Client: How does a binder cover a greasy patch of methionines and phenylalanines while also satisfying the charges and exposed backbone around it? That is the problem at this site on a carrier domain-containing protein from Betaproteobacteria.

The target sequence: MNSDGKLKLRKFLKEALEKHGDQGELNDSESLFVSGRLDSFSMMQLVMQLEEAFGLDFSTVDFDVSLIDSLDEIAAFVDANASS

The starting minibinder: SPEKRRLLKRLEELAEEMKAARPGEYFAVVFQVLEVVGDLYHGGFVSDETDQEVFLMLLTIYRLAKAGASDEILSERLQEFLEFVEEIIRDLQ

Modelled complex:
Amino acid sequence: MNSDGKLKLRKFLKEALEKHGDQGELNDSESLFVSGRLDSFSMMQLVMQLEEAFGLDFSTVDFDVSLIDSLDEIAAFVDANASS
Amino acid sequence: SPEKRRLLKRLEELAEEMKAARPGEYFAVVFQVLEVVGDLYHGGFVSDETDQEVFLMLLTIYRLAKAGASDEILSERLQEFLEFVEEIIRDLQ
């Protein structure tokens, strides 16, 4: 994932955290969903955003929350699964 | 608490809307259910496990819809989702 894609993801994640009053810093490797910083509604929005922005198709992927539990993991997941 | 009662009432209203929804109209209602359950989770009224299960059920429905599943198949999954939502409502009362 290029720096532009990472910036868009960071902005999305920060907005989701702020929605519930979490003003904490967003570290690229820090757990977001398993830690409970983000709820499942935010995760569903993330899934839809990843499909729209990067062409992922979650209907064909064995999905596990741990695969996208941080910005770094989301970026790696997109790099591994985005089709051309 | 007043917050719990407000969210519970909203969840009850959404459950009734799901029962009345026509094929193709229920995704907006189902997303609102997930949002209310998330608010219940943040308020400490439902467990992390409950919030995750609602998500997993919604994700299943979403994936089936994207794959072109029939209205009949989607309705079966929505009925299971509705039943789980009704369990949450009973647990909160």
């Amino acid at each position: 994932m290029n720096s532009d894609g990472k910036l868009k993801l960071r902005k999305f994640l920060k907005e989701a955290l702020e929605k519930h009053g979490d003003q904490g810093e967003l570290n690229d490797s820090e757990s977001l969903f398993v830690s409970g910083r983000l709820d499942s509604f935010s995760m569903m929005q993330l899934v839809m955003q990843l499909e729209e922005a990067f062409g992922l198709d979650f209907s064909t992927v064995d999905f596990d929350v741990s695969l996208i539990d941080s910005l770094d993991e989301i970026a790696a997941f997109v790099d591994a699964n985005a089709s051309s | 608490s007043p917050e719990k009662r407000r969210l519970l009432k909203r969840l009850e209203e959404l459950a009734e809307e799901m029962k009345a929804a026509r094929p193709g109209e229920y995704f907006a209602v189902v997303f609102q259910v997930l949002e209310v359950v998330g608010d219940l989770y943040h308020g400490g009224f439902v467990s992390d496990e409950t919030d995750q299960e609602v998500f997993l059920m919604l994700l299943t429905i979403y994936r089936l819809a994207k794959a072109g599943a029939s209205d009949e198949i989607l309705s079966e999954r929505l009925q299971e989702f509705l039943e789980f939502v009704e369990e949450i409502i009973r647990d909160l009362q």

Consultant: The binder meets it with its second and third helices. All structures and binding changes here are computed predictions, not observations. Every edit is to the binder, and each design is compared with the template, meaning the best design so far.

Client: Binder L34, on helix 2, rests against target S40, F41 and M44. Does L34A reduce binding?

Consultant: No, predicted binding rises greatly, and this becomes the template. Alanine touches only target F41. Binder Y41 gains a hydrogen bond to the backbone of target G36, though binder D51 loses its backbone bond to target S40. Leucine probably crowded the site.

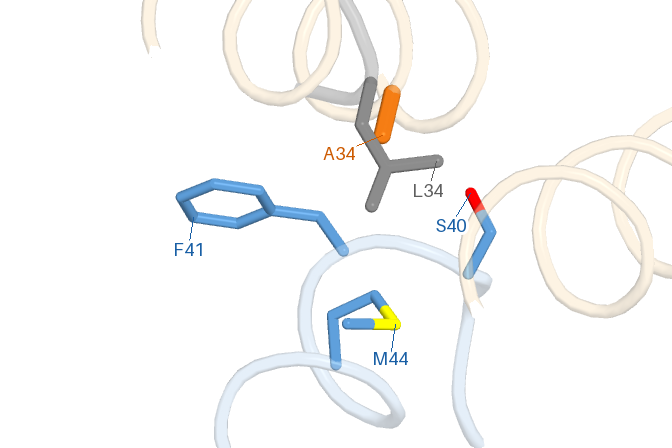
L34A beside target S40, F41 and M44, with the old side chain gray, the new one orange and target residues blue. Dashes in these pictures mark polar contacts in a single prediction; the text goes by what most predictions agree on, which may be fewer bonds.

Client: On helix 3, R63 hydrogen-bonds to the target backbone at F58 and V61 and touches target F58 and S59. Is R63N worth it?

Consultant: Not for binding; no change is expected, so the template stays. Asparagine keeps only target S59, while binder F27 picks up target M44 and M48. The backbone bonds seem dispensable, or offset elsewhere.

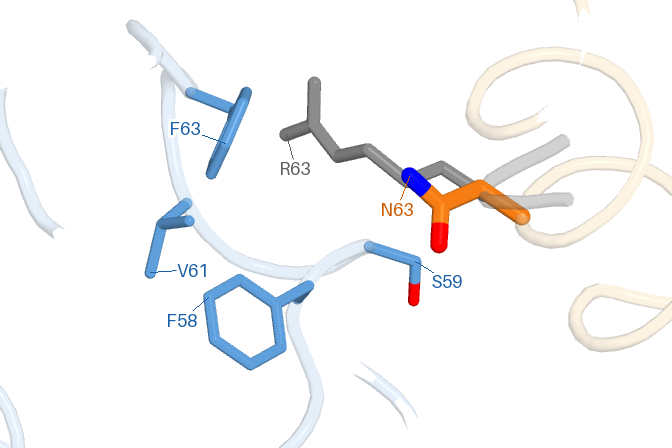
R63N with target F58, S59, V61 and F63.

Client: In the template, E35 leans on target F41. Is the effect of E35V on affinity positive, negative or null?

Consultant: Null, as modelled. Valine touches the same ring, which suggests that this contact needs only the carbon part of a side chain.

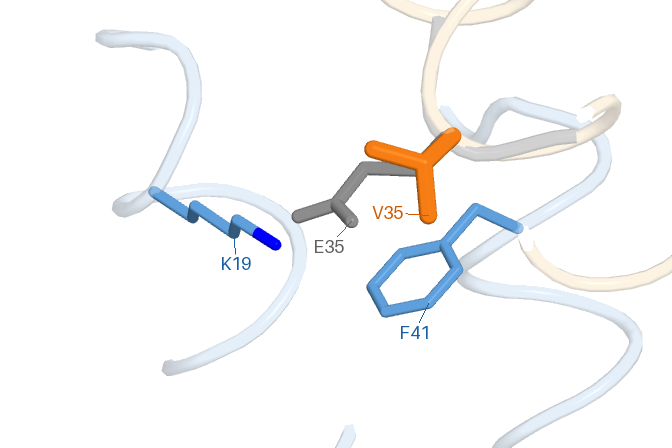
E35V with target K19 and F41.

Client: Binder F31 contacts target M44 and M48, while binder D48 just grazes target V34. Does F31L+D48K reduce binding?

Consultant: No, it is predicted to increase it, and both edits join the template. Leucine keeps both methionines and adds target F41. Lysine hydrogen-bonds to the backbone of target V34 and lies against target G36. Binder E35 also gains a salt bridge to target K19, and binder D39 and H42 bond to target H20. Either edit could be responsible.

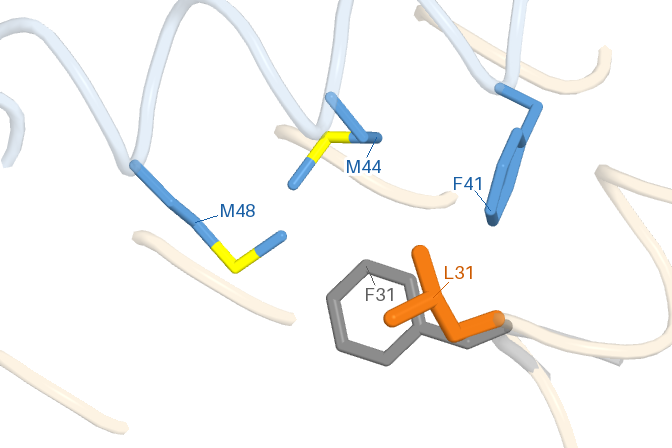
F31L with target F41, M44 and M48.

Client: Binder F55 sits among target F33, S40, M43, M44, V47 and V65. Is F55Y positive, negative or null?

Consultant: Negative, by prediction. Tyrosine loses target V47 and gains no hydrogen bond to the target. Burying an unpartnered hydroxyl in this mostly oily pocket is the likely cost.

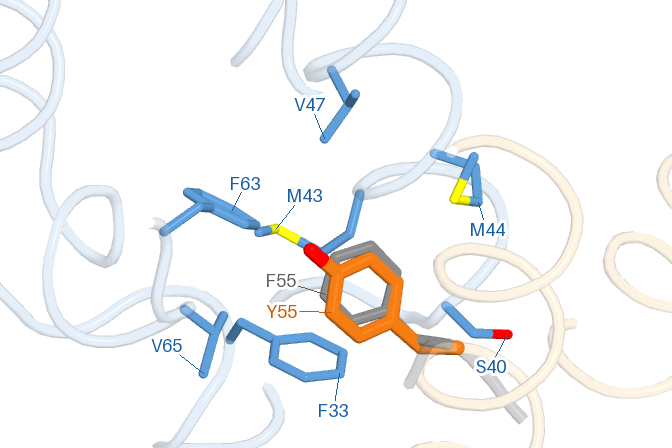
F55Y amid target F33, M43, M44, V47 and neighbours.

Client: Binder H42 touches and hydrogen-bonds to target H20 and D39. Does H42S reduce binding?

Consultant: Yes, computed binding falls. Serine still bonds to target H20 but seems too short for target D39. The links from binder E35 to target K19 and from binder D39 to target H20 also go.

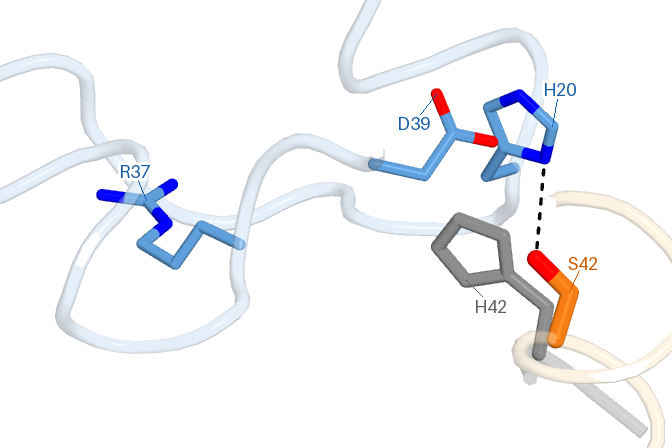
H42S with target H20, R37 and D39.

Client: Binder E35 pairs with target K19 and touches target F41; binder L59 meets target M44, V47 and F63. I'm thinking about E35D+L59F. Worth it?

Consultant: Not for binding, which is expected to stay level. Aspartate keeps both partners, and phenylalanine trades target V47 for F58. The packing looks rearranged without being improved.

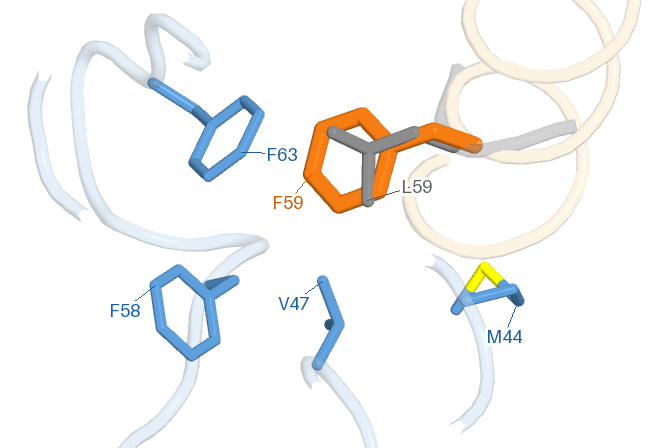
L59F with target M44, V47, F58 and F63.

Client: Binder D51 touches target D39 and hydrogen-bonds to both side chain and backbone of target S40; binder F55 fills the pocket by target M43. Is D51H+F55Y positive, negative or null?

Consultant: Strongly negative in the prediction. No reliable bound arrangement emerges, so there are no new contacts to describe. F55Y alone costs less, suggesting that replacing the aspartate adds harm.

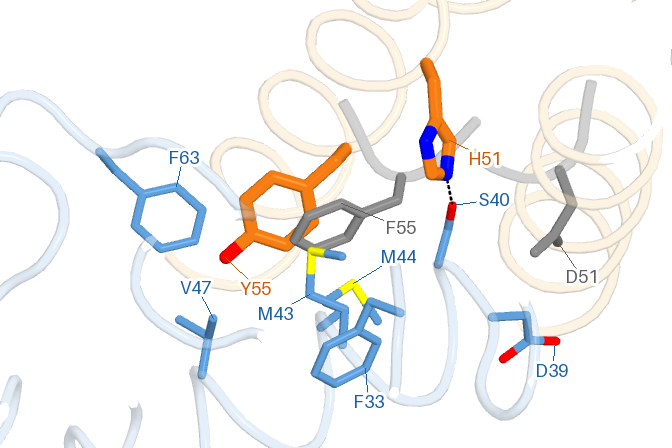
D51H+F55Y with target D39, S40, M43, M44 and neighbours.

Client: Back to binder H42 and its bonds to target H20 and D39. Does H42R reduce binding?

Consultant: Yes, modelled binding drops, although arginine bonds to target H20 and forms a salt bridge with target D39. As with serine, binder E35 and D39 lose their polar links to the target. Histidine may suit the whole network better than a shorter or longer side chain.

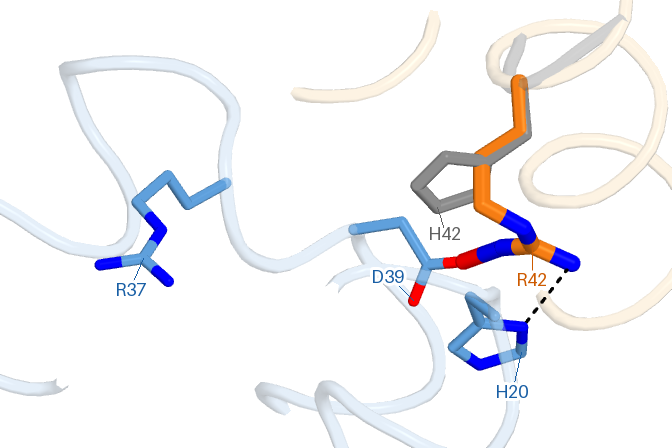
H42R with target H20, R37 and D39.

Client: Binder A67, on helix 3, hardly reaches target S59. Is A67S worth making?

Consultant: Not for binding; no change is predicted. Serine's contact is just as faint, so the position is probably too peripheral for a hydroxyl to matter.

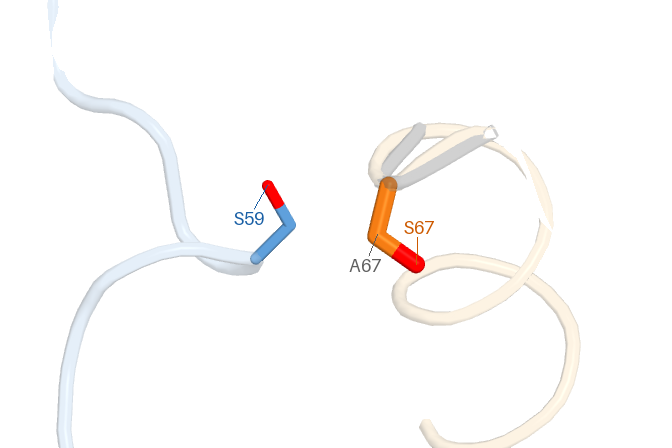
A67S with target S59.

Client: Binder F27 lies on target M44 and M48. Is F27V positive, negative or null?

Consultant: Null, as computed. Valine makes no lasting target contact, and binder Y62 loses target V47. The ring apparently adds little, perhaps because other binder residues also cover those methionines.

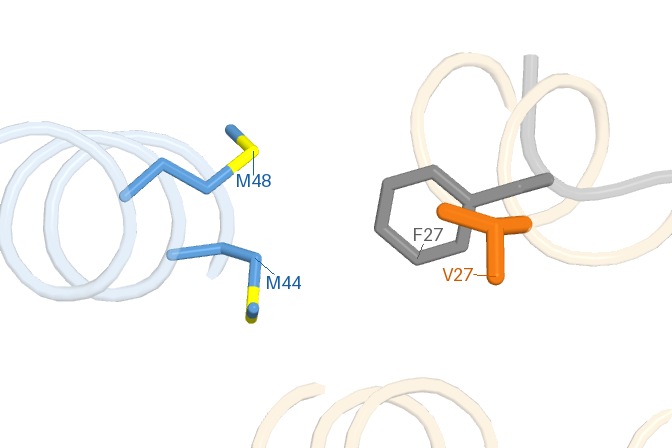
F27V with target M44 and M48.

Client: Binder E35 meets target K19 and F41, while binder Q52 touches target F33 and bonds to the target backbone at F33 and V34. Does E35N+Q52I reduce binding?

Consultant: No, predicted binding holds. The salt bridge and those hydrogen bonds vanish, but both aromatic contacts remain. Binder K48 makes new bonds to the target backbone at F33 and L38, which may compensate.

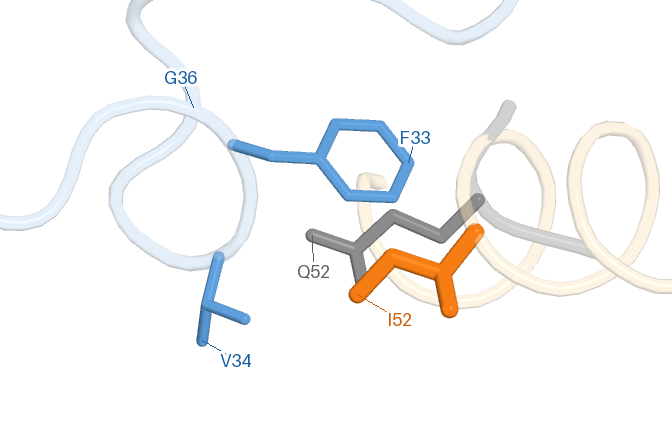
Q52I with target F33, V34 and G36.

Client: Binder L59 nestles against target M44, V47 and F63. Is L59I worth it?

Consultant: Probably, yes. A gain in binding is predicted, and this becomes the template. Isoleucine keeps the same three partners, while binder F55 and R63 now also reach target F63. Branching nearer the backbone may let the neighbours close around that ring.

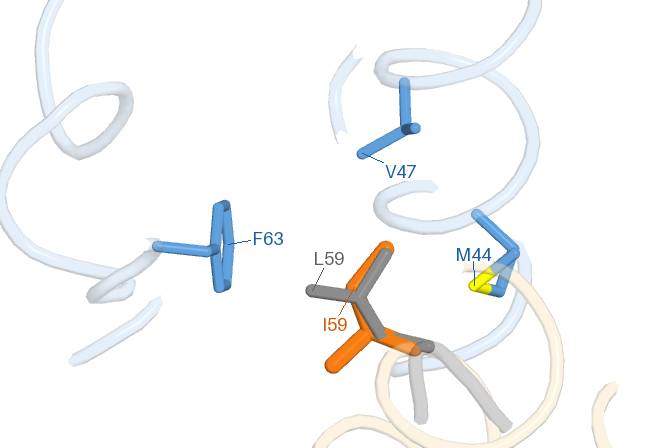
L59I with target M44, V47 and F63.

Client: Binder I59 has those three partners, and binder Y62 covers target M44, V47 and M48 while hydrogen-bonding to target E51. Is I59F+Y62H positive, negative or null?

Consultant: Negative, as modelled. Histidine keeps the hydrogen bond but loses target V47 and M48; phenylalanine swaps target M44 for F58. Binder F55 and R63 also leave target F63. Thinner hydrophobic cover is a plausible cause, though the two edits' shares can't be separated.

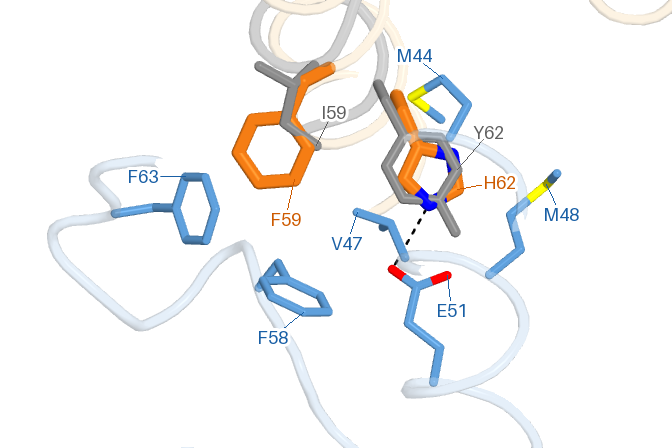
I59F+Y62H with target M44, V47, M48, E51, F58 and F63.

Client: Binder L58 touches only target M44. Does L58R reduce binding?

Consultant: Yes, it is predicted to. Arginine still meets target M44, but binder L31 loses both target methionines and binder F27 loses target M48. A long, charged side chain probably disturbs this nonpolar cluster.

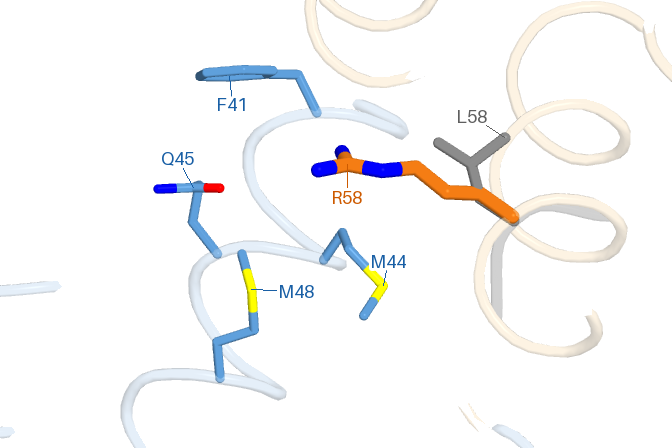
L58R with target F41, M44, Q45 and M48.

Client: Binder K48 bonds to the target backbone at V34, and binder R63 does so at target F58 and V61. Would K48L+R63T be worthwhile?

Consultant: Not for binding; it is expected to stay about the same. Leucine only skims target V34 and G36, and threonine rests on target F58 and S59. The lost hydrogen bonds may be worth little because water can replace them.

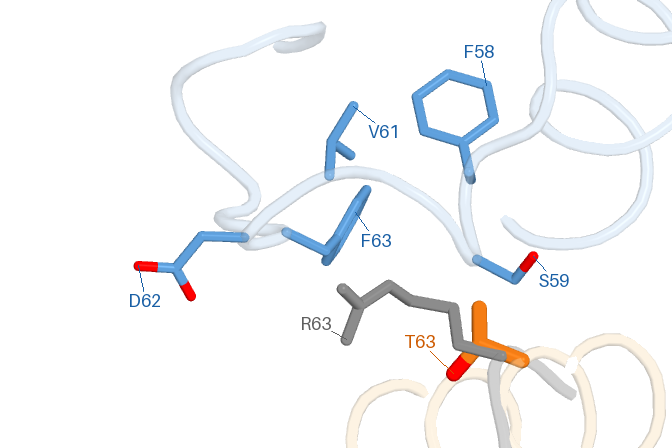
R63T with target F58, S59, V61, D62 and F63.

Client: Binder A34 and E35 both touch target F41, and the glutamate pairs with target K19. Is A34Y+E35D positive, negative or null?

Consultant: Negative, with a large predicted loss. Aspartate keeps its partners. Tyrosine reaches target S40, F41 and M44, as leucine did, while binder L31 loses the methionines and binder V54 loses target S40. Crowding by tyrosine is my inference, since E35D was tolerated alongside L59F, but neither edit appears alone.

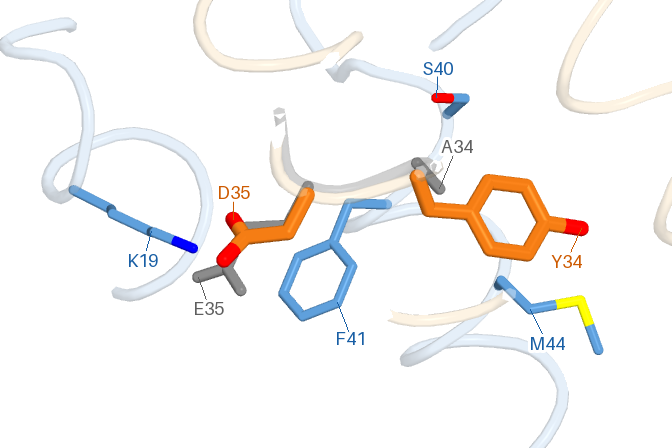
A34Y+E35D with target K19, S40, F41 and M44.

Client: Binder D51 hydrogen-bonds to target S40, and binder Q52 to the target backbone at F33 and V34. Does D51K+Q52Y reduce binding?

Consultant: Yes, computed binding weakens. Lysine bonds to the target backbone at F33 and L38, with only its own backbone bonding to target S40. Tyrosine lies on target F33 and V65. Losing the carboxylate's hold on that serine may be the cost, though the tyrosine could contribute.

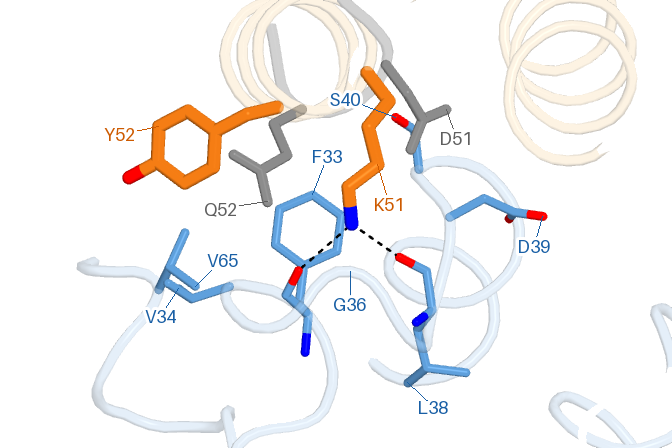
D51K+Q52Y with target F33, V34, L38, S40, V65 and neighbours.

Client: Binder A34 contacts just target F41. Is A34V worth it?

Consultant: Not for binding; no change is expected. Valine adds target S40, while binder L31 slips off both methionines and binder F27 off one. The position seems to accommodate valine more easily than the larger leucine.

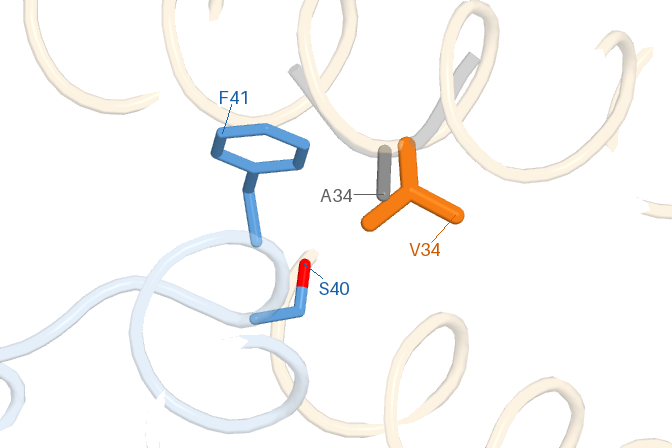
A34V with target S40 and F41.

Client: Which design ranks highest overall?

Consultant: The one carrying F31L+L34A+D48K+L59I. It is predicted to bind far better than the start, with a confidently modelled interface.

Its sequence: SPEKRRLLKRLEELAEEMKAARPGEYFAVVLQVAEVVGDLYHGGFVSKETDQEVFLMLITIYRLAKAGASDEILSERLQEFLEFVEEIIRDLQ

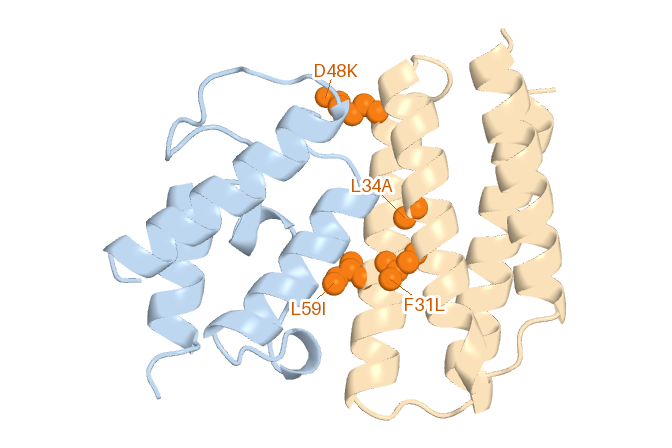
The whole final complex, target pale blue and binder pale orange, with side chains that differ from the start as orange spheres.

Client: So what does this target want from a binder?

Consultant: The predictions favor a well-fitted nonpolar centre over target M44, V47, M48 and F63. On the binder, that means phenylalanine at 55, leucine at 58, isoleucine at 59 and tyrosine at 62, with a small residue, alanine or valine, at 34 facing target F41. Around that centre they favor histidine at 42 for target H20 and D39, and probably aspartate at 51 for target S40. The evidence for binder positions 51 and 62 comes only from paired edits, as does the gain from L31 and K48.

Binder positions 27, 35, 63 and 67 look tolerant. Avoid bulk at 34, a hydroxyl on the ring at 55, arginine at 58, and serine or arginine at 42, and be wary of giving up the carboxylate at 51.